# Mutating a nanobody against a CopC domain-containing protein

The starting design was a 121-residue nanobody that sat against the strands of a CopC domain-containing protein from Hyphomicrobiales.

Target sequence: MKIKTILLGGLTVLFSTFASLAHSPMKSTSPENEAMLDAEPEMLHLNFAKPARVLKVVMTHSTADASHETRVEIPTKDAVEEMHLTPEFMGEGTYKVEWRALGEDGHVIKGDFTFDVAG

Starting nanobody: QVQLQESGGGLVQPGGSLRLSCAASGFTINDYAMYWVRQAPEKGLEWVSTIVDGTDTTYYADSVKGRFTVSRDNAKNTLYLQMNSLKPEDAAQYYCAKDDESKKRSTFAYRGQGTQVTVSS

Co-folded model of the target and the binder:
């Protein structure tokens, strides 16, 4: 069912309705994984299942001609259940966000999500 | 082949200091998150410290924060742990570990044989 996630930009914040329930350290993201957006989002939102210390976030913007990788600034070293990030978005194209965090037990946990921005 | 060799352990009195080294081969340590972990008798592995790949950003377990400092020397491909103000509860086998990028959750399986730290009067 493809059209649902291409809703109006006015309802751009959509919780993942198909998030994996078991074994997932990331409860949800905004944009939702594989979201198709009419405009750049205002921010990235990482919502962890348990408090985590964010170590690294890399955002890759891709178009037909080029790609550009940005190491996103992390605003705190503290363990948090959610983190809001405001990288510079680069317009239309495909974005891949790869994240790494340190769980409370010291293990690194990793994941990624994607979204598209229409031109 | 990934290899890690810890050294620098020994016997020290409470309040003393030690510097552990971890010589790495088969990979470039700056390309991976690196860990120090420790294991006391009859206990599981306990995370001690992390240094983030490609940066000097470091994290510490609450039990060692302010007393221990992790660092790396990229030219020598070596990780260090400076341990100050040592306490009896710091006594353990200490391992350095390399992050396993193939797993969504790291394990500490890529580690050396460890080096023993003993704290007693």
């Amino acid at each position: 069912m493809k059209i649902k996630t291409i809703l109006l930009g006015g309802l751009t914040v959509l919780f993942s309705t198909f998030a994996s329930l078991a074994h997932s350290p990331m409860k949800s993201t905004s944009p939702e994984n594989e979201a198709m957006l009419d405009a750049e989002p205002e921010m990235l939102h990482l919502n962890f299942a348990k408090p985590a210390r964010v170590l690294k976030v890399v955002m890759t913007h891709s178009t037909a001609d080029a790609s550009h990788e940005t190491r996103v600034e992390i605003p705190t070293k503290d363990a948090v259940e959610e983190m809001h990030l405001t990288p510079e978005f680069m317009g239309e194209g495909t974005y891949k966000v790869e994240w790494r965090a340190l769980g409370e037990d010291g293990h690194v946990i990793k994941g990624d999500f994607t979204f598209d921005v229409a031109g | 082949q990934v290899q890690l060799q810890e050294s620098g352990g020994g016997l020290v009195q409470p309040g003393g200091s030690l510097r552990l080294s971890c010589a790495a081969s088969g990979f470039t340590i700056n390309d991976y998150a690196m860990y120090w972990v420790r294991q006391a008798p009859e206990k599981g592995l306990e995370w001690v410290s992390t240094i983030v790949d490609g940066t000097d950003t470091t994290y510490y377990a609450d039990s060692v924060k302010g007393r221990f400092t992790v660092s790396r020397d990229n030219a020598k491909n070596t990780l260090y742990l400076q341990m100050n103000s040592l306490k009896p509860e710091d006594a353990a086998q200490y391992y350095c570990a390399k992050d396993d990028e193939s797993k969504k959750r790291s394990t500490f399986a890529y580690r050396g044989q460890g080096t023993q730290v003993t704290v007693s009067s």

Residues are numbered sequentially along each chain, not by an antibody scheme. The binder's CDR3 ran along target residues Asp105 to Lys110, while CDR2 reached target Leu55 and Lys77. Acidic binder residues paired with target Lys56, Arg100 and Lys110. All structures and binding effects here were computed, not measured. Each variant was made from the parent sequence, meaning the best design so far.

## Phe108Thr

Binder Phe108, in CDR3, rested against target Gly106 and His107. The Phe108Thr variant's predicted affinity was lower than that of the parent sequence. It could not be placed reliably on the target, so lost aromatic packing was only a tentative explanation.

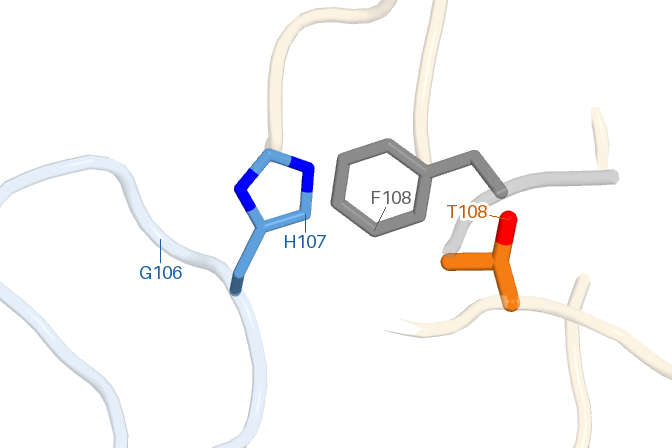
Phe108Thr near target Gly106 and His107, with the old side chain gray, the new one orange and target residues blue. The close-ups each come from a single predicted structure, whose polar contacts are dashed; the text counts only contacts that most of the models share.

## Ala33Glu

Binder Ala33, in CDR1, had no consistent target contact. The Ala33Glu variant outperformed the parent sequence in predicted binding and replaced it. Glu33 formed salt bridges with target Lys56 and Arg100, while binder Asp53 switched from target Arg100 to Arg71. The added carboxylate probably complemented this basic patch more fully.

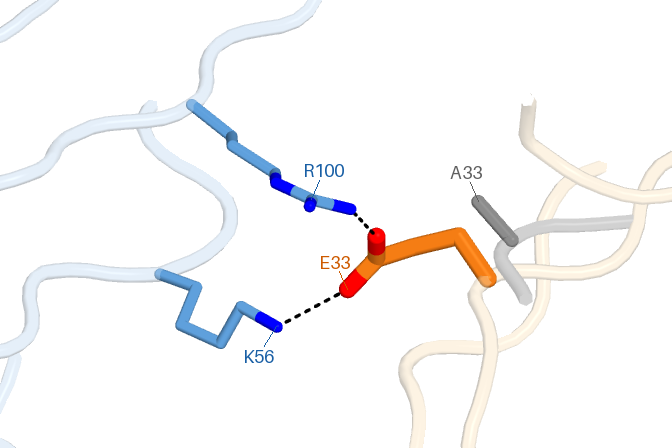
Ala33Glu with target Lys56 and Arg100.

## Ser106Ile

Binder Ser106, in CDR3, hydrogen-bonded to target His107 and Val108. With Ser106Ile in place, modelled engagement was far worse than with the parent sequence. Isoleucine contacted target Arg100, Val108 and Lys110, but those hydrogen bonds vanished, as did one between binder Lys104 and target Lys110. Its branched bulk likely pried the backbones apart.

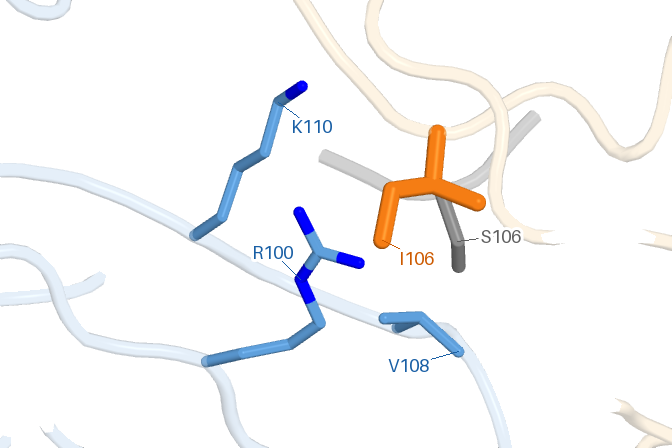
Ser106Ile with target Arg100, Val108 and Lys110, the old binder overlaid on the new pose.

## Asp53Met

Binder Asp53, in CDR2, formed salt bridges with target Lys56 and Arg71. The binder bearing Asp53Met was predicted to stick less well than the parent sequence. Methionine found no lasting contact, and binder Glu33 lost its bridge to target Lys56, suggesting that this patch needed the negative charge.

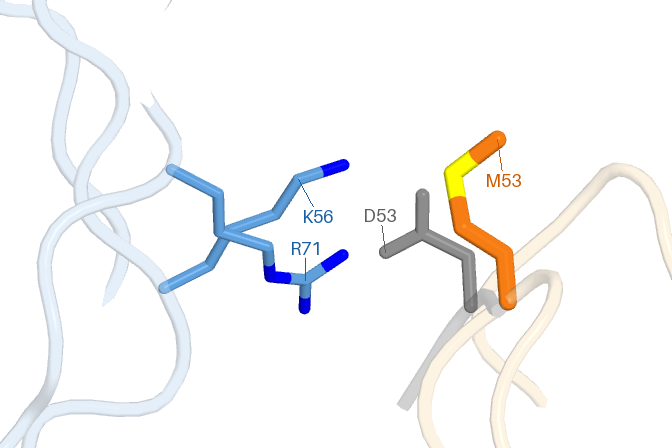
Asp53Met with target Lys56 and Arg71.

## Val52Glu

Binder Val52, in CDR2, only grazed target Leu55 and Arg71. Here Val52Glu sharply lowered predicted binding relative to the parent sequence. No dependable pose emerged. Despite the basic residues nearby, a longer, charged side chain may not have fitted this site.

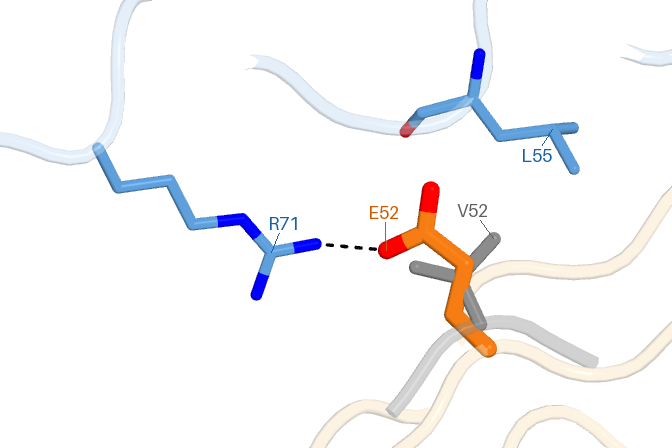
Val52Glu with target Leu55 and Arg71.

## Asp99Gly

Binder Asp99, in CDR3, paired with target Arg100 and Lys110. The Asp99Gly variant's computed affinity fell below that of the parent sequence. Glycine held no stable contact, and a new hydrogen bond from the backbone of binder Glu101 to target Lys110 apparently could not replace the salt bridges.

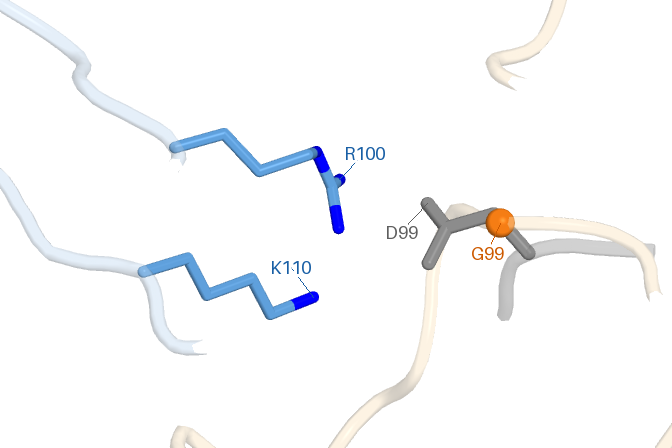
Asp99Gly with target Arg100 and Lys110.

## Tyr35Trp

Binder Tyr35, in CDR1, leaned on target Val108. The Tyr35Trp variant underperformed the parent sequence in modelled binding. Tryptophan additionally reached target Leu102, Gly106 and His107, but binder Glu33 lost a salt bridge and binder Ser106 a hydrogen bond. The larger ring probably disturbed these polar contacts.

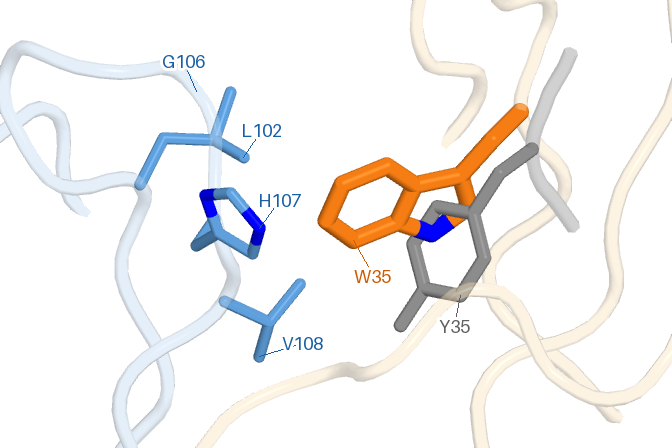
Tyr35Trp with target Leu102, Gly106, His107 and Val108.

## Val52Tyr

Binder Val52 lay just within reach of target Leu55 and Arg71. With Val52Tyr in place, predicted engagement was far poorer than with the parent sequence. As with glutamate, the pose was uncertain, perhaps because there was little room for a larger residue.

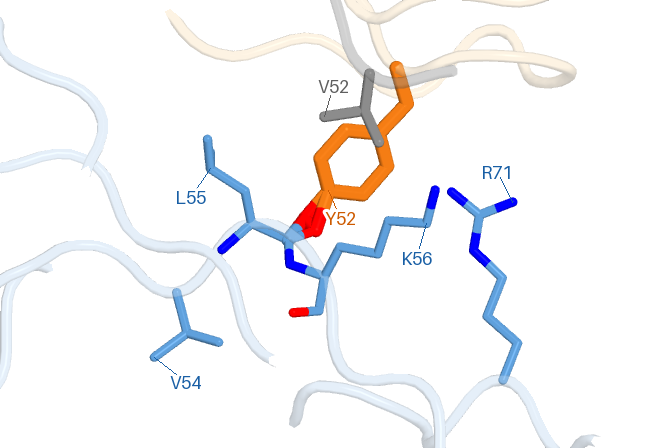
Val52Tyr with target Val54, Leu55, Lys56 and Arg71.

## Arg105Ile

Binder Arg105, in CDR3, formed a salt bridge with target Asp105 and lay against target His107. The binder bearing Arg105Ile was predicted to stick about as well as the parent sequence, which was retained. Isoleucine merely brushed target Val108, while binder Phe108 gained contact with target Gly106. The salt bridge seemed dispensable in this background.

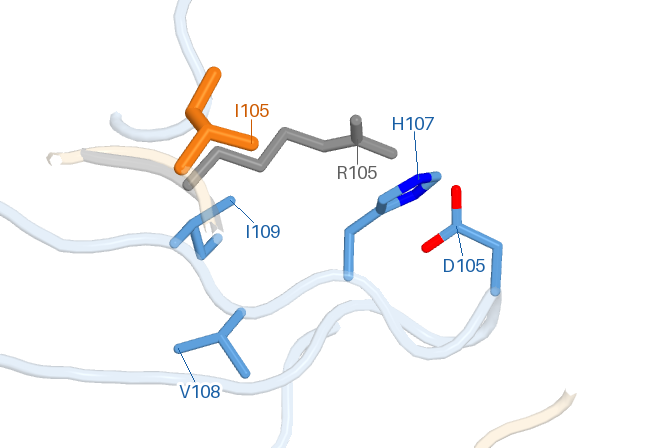
Arg105Ile with target Asp105, His107, Val108 and Ile109.

## Ala109Pro

Binder Ala109, in CDR3, made no persistent target contact. Here Ala109Pro raised predicted binding over the parent sequence and was carried forward. Proline made none either, but contacts shifted elsewhere: binder Tyr35 gained target Leu55, for example, while binder Ser106 lost some contact with target Val108. Proline may have stiffened the loop, though the contacts alone did not explain the gain.

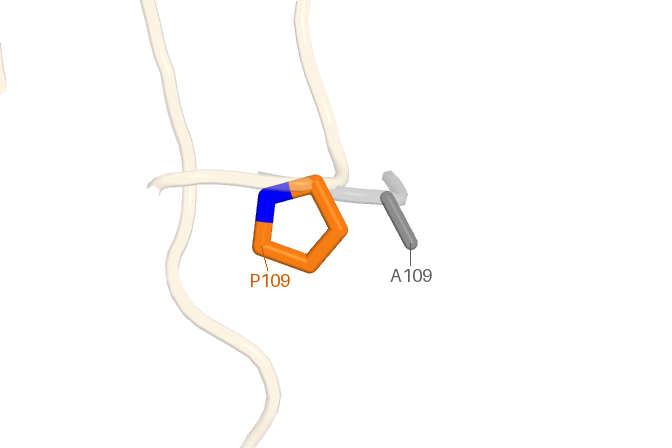
Ala109Pro, with no target residue close enough to draw.

## Val52Pro

Binder Val52 still made only glancing contact with target Leu55 and Arg71. The Val52Pro variant's predicted affinity was far below that of the parent sequence. Proline kept those light contacts, but binder Glu33, Tyr35 and Asp99 each lost an interaction. Taken with the glutamate and tyrosine results, this suggested that valine supported the shape of the binding surface.

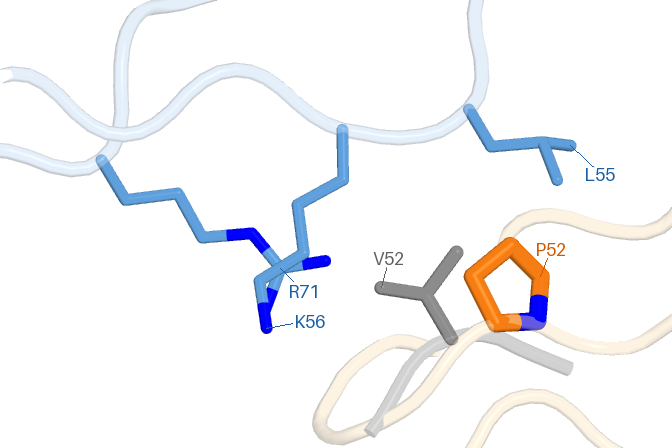
Val52Pro with target Leu55, Lys56 and Arg71.

## Thr50Ser

Binder Thr50, in CDR2, sat against target Leu55. The Thr50Ser variant greatly underperformed the parent sequence in computed binding. Serine scarcely reached that leucine, and binder Glu33 lost its bridge to target Lys56. Threonine's methyl group likely supplied packing that also steadied nearby contacts.

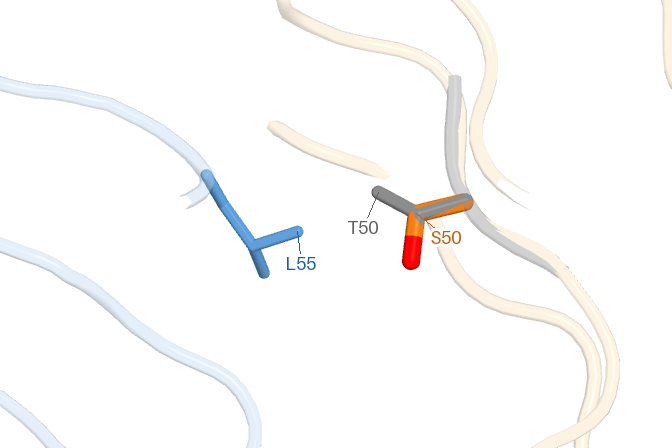
Thr50Ser with target Leu55, the old binder overlaid on the new pose.

## Tyr59Asn

Binder Tyr59, in CDR2, hydrogen-bonded to the backbone of target Val54 and touched target Leu55 and Lys77. With Tyr59Asn in place, modelled engagement was much worse than with the parent sequence. Asparagine contacted target Arg53 and Leu55 but seemed too short for the hydrogen bond. Binder Tyr35 and Thr50 also lost their packing against that leucine.

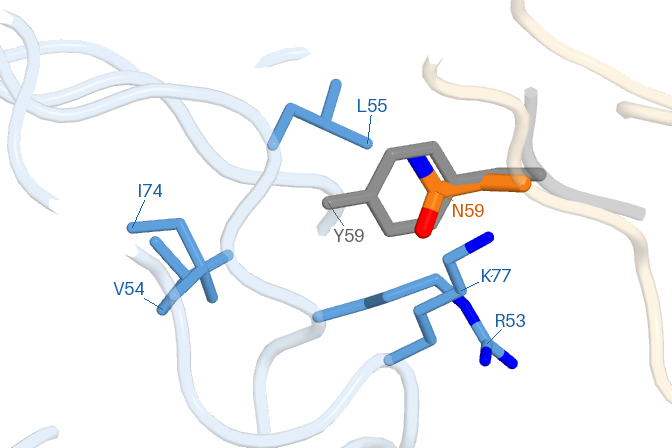
Tyr59Asn with target Arg53, Val54, Leu55, Ile74 and Lys77.

## Thr107Lys

Binder Thr107, in CDR3, touched target His107. The binder bearing Thr107Lys was predicted to stick better than the parent sequence and took its place. Lysine kept that contact, added target Gly106 and hydrogen-bonded to the backbone of target Asp105. Its length probably brought the amine within reach of a backbone carbonyl.

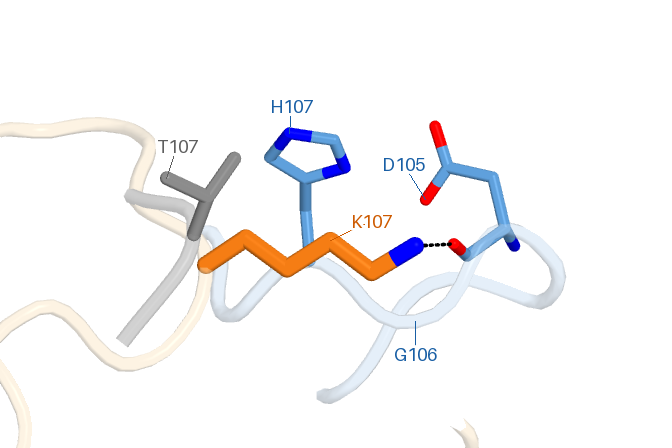
Thr107Lys with target Asp105, Gly106 and His107.

## Phe108Tyr

Binder Phe108 now rested on target Val108. Here Phe108Tyr lowered predicted binding relative to the parent sequence. Tyrosine kept that contact and hydrogen-bonded to the backbone of target Gly106, but binder Lys107 lost its packing there. Accommodating the hydroxyl may have cost more than its bond returned.

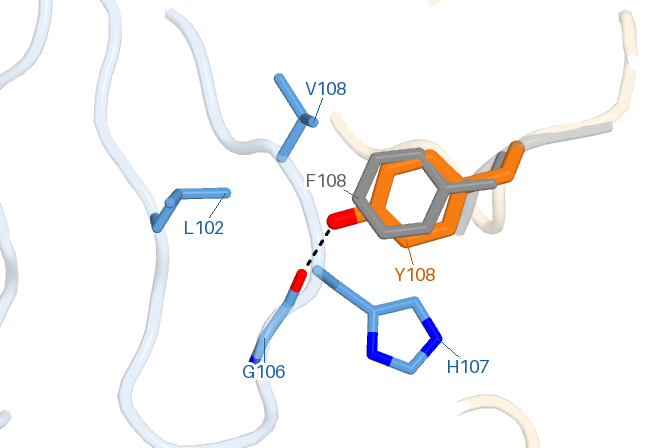
Phe108Tyr with target Leu102, Gly106, His107 and Val108.

## Ser106Gly

Binder Ser106 shared a backbone hydrogen bond with target Val108. The Ser106Gly variant's expected affinity was far lower than that of the parent sequence. The bond survived, and lost contact between binder Lys107 and target Gly106 hardly explained so large a drop. Glycine may have loosened a segment that isoleucine had crowded.

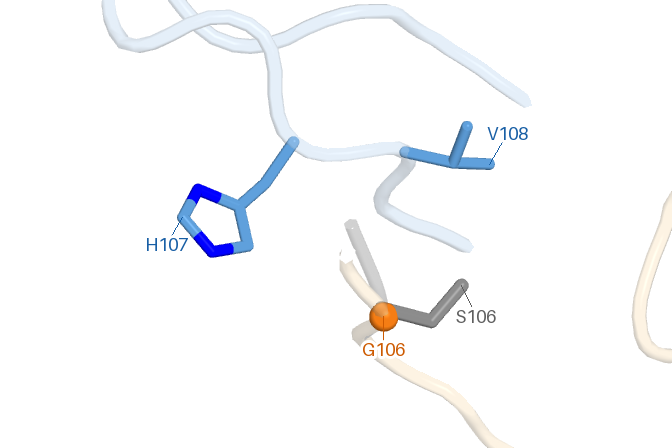
Ser106Gly with target His107 and Val108.

## Tyr35Thr

Binder Tyr35 now spanned target Leu55 and Val108. In modelled binding, the Tyr35Thr variant fell far short of the parent sequence. Threonine held neither contact, and binder Lys107 lost its hydrogen bond. Threonine was probably too small for a space in which tryptophan had been too large.

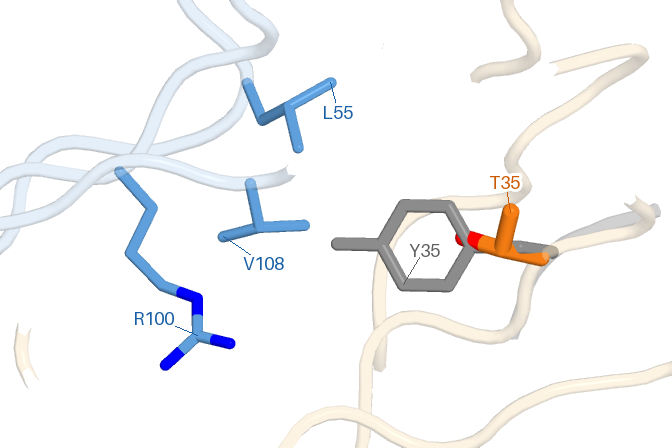
Tyr35Thr with target Leu55, Arg100 and Val108.

## Arg105Tyr

Binder Arg105 paired with target Asp105 and lay across target His107 and Ile109. With Arg105Tyr in place, predicted engagement was worse than with the parent sequence. Tyrosine kept the packing and replaced the salt bridge with a hydrogen bond, while binder Lys107 lost its contacts with target Asp105 and Gly106. Since isoleucine had been tolerated before that lysine was present, disturbing the lysine may have mattered more than losing the charge.

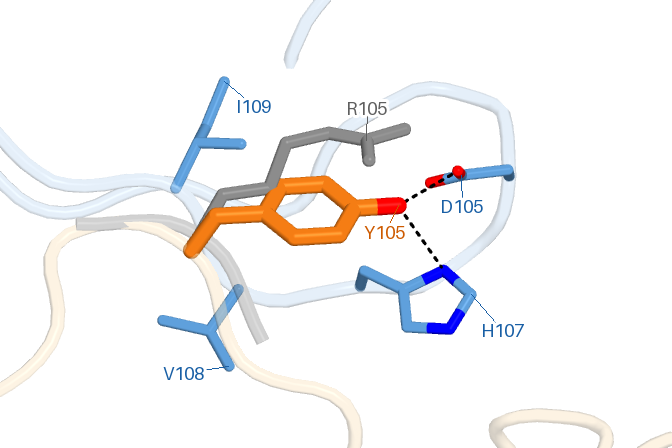
Arg105Tyr with target Asp105, His107, Val108 and Ile109.

## The resulting design and the target's preferences

The best design carried Ala33Glu/Thr107Lys/Ala109Pro. It was predicted to bind far better than the starting nanobody, and its interface was modelled with confidence.

Final sequence: QVQLQESGGGLVQPGGSLRLSCAASGFTINDYEMYWVRQAPEKGLEWVSTIVDGTDTTYYADSVKGRFTVSRDNAKNTLYLQMNSLKPEDAAQYYCAKDDESKKRSKFPYRGQGTQVTVSS

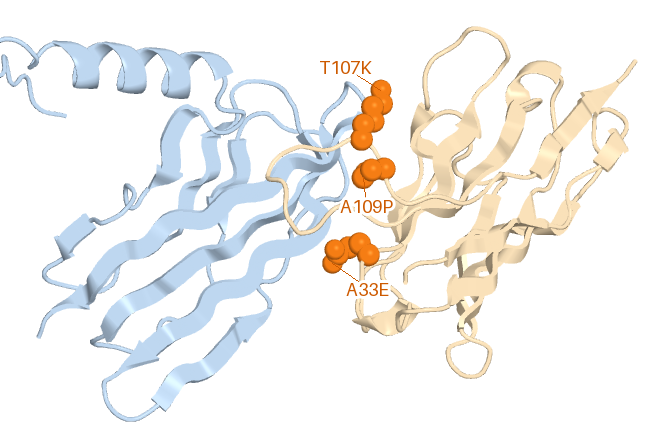
The final complex, with the target pale blue, the binder pale orange and the side chains of Ala33Glu/Thr107Lys/Ala109Pro as orange spheres.

The predictions favored acidic side chains at binder positions 33, 53 and 99, facing target Lys56, Arg71, Arg100 and Lys110. Around target Leu55 and Val108, they favored closely fitted packing from binder Tyr35, Thr50, Tyr59 and Phe108. In CDR3 they preferred a small serine at 106, where the two backbones paired, a long hydrogen-bond donor at 107, and proline at 109, possibly for loop shape.

The predictions argued against removing those acids, shrinking the packing residues, or enlarging binder Tyr35 or Phe108, even when enlargement added contacts. Binder position 105 accepted isoleucine in one background but disfavored tyrosine in another. Every replacement tried for binder Val52 or Ser106 carried a large predicted cost, so both were best left alone, however little the valine touched the target.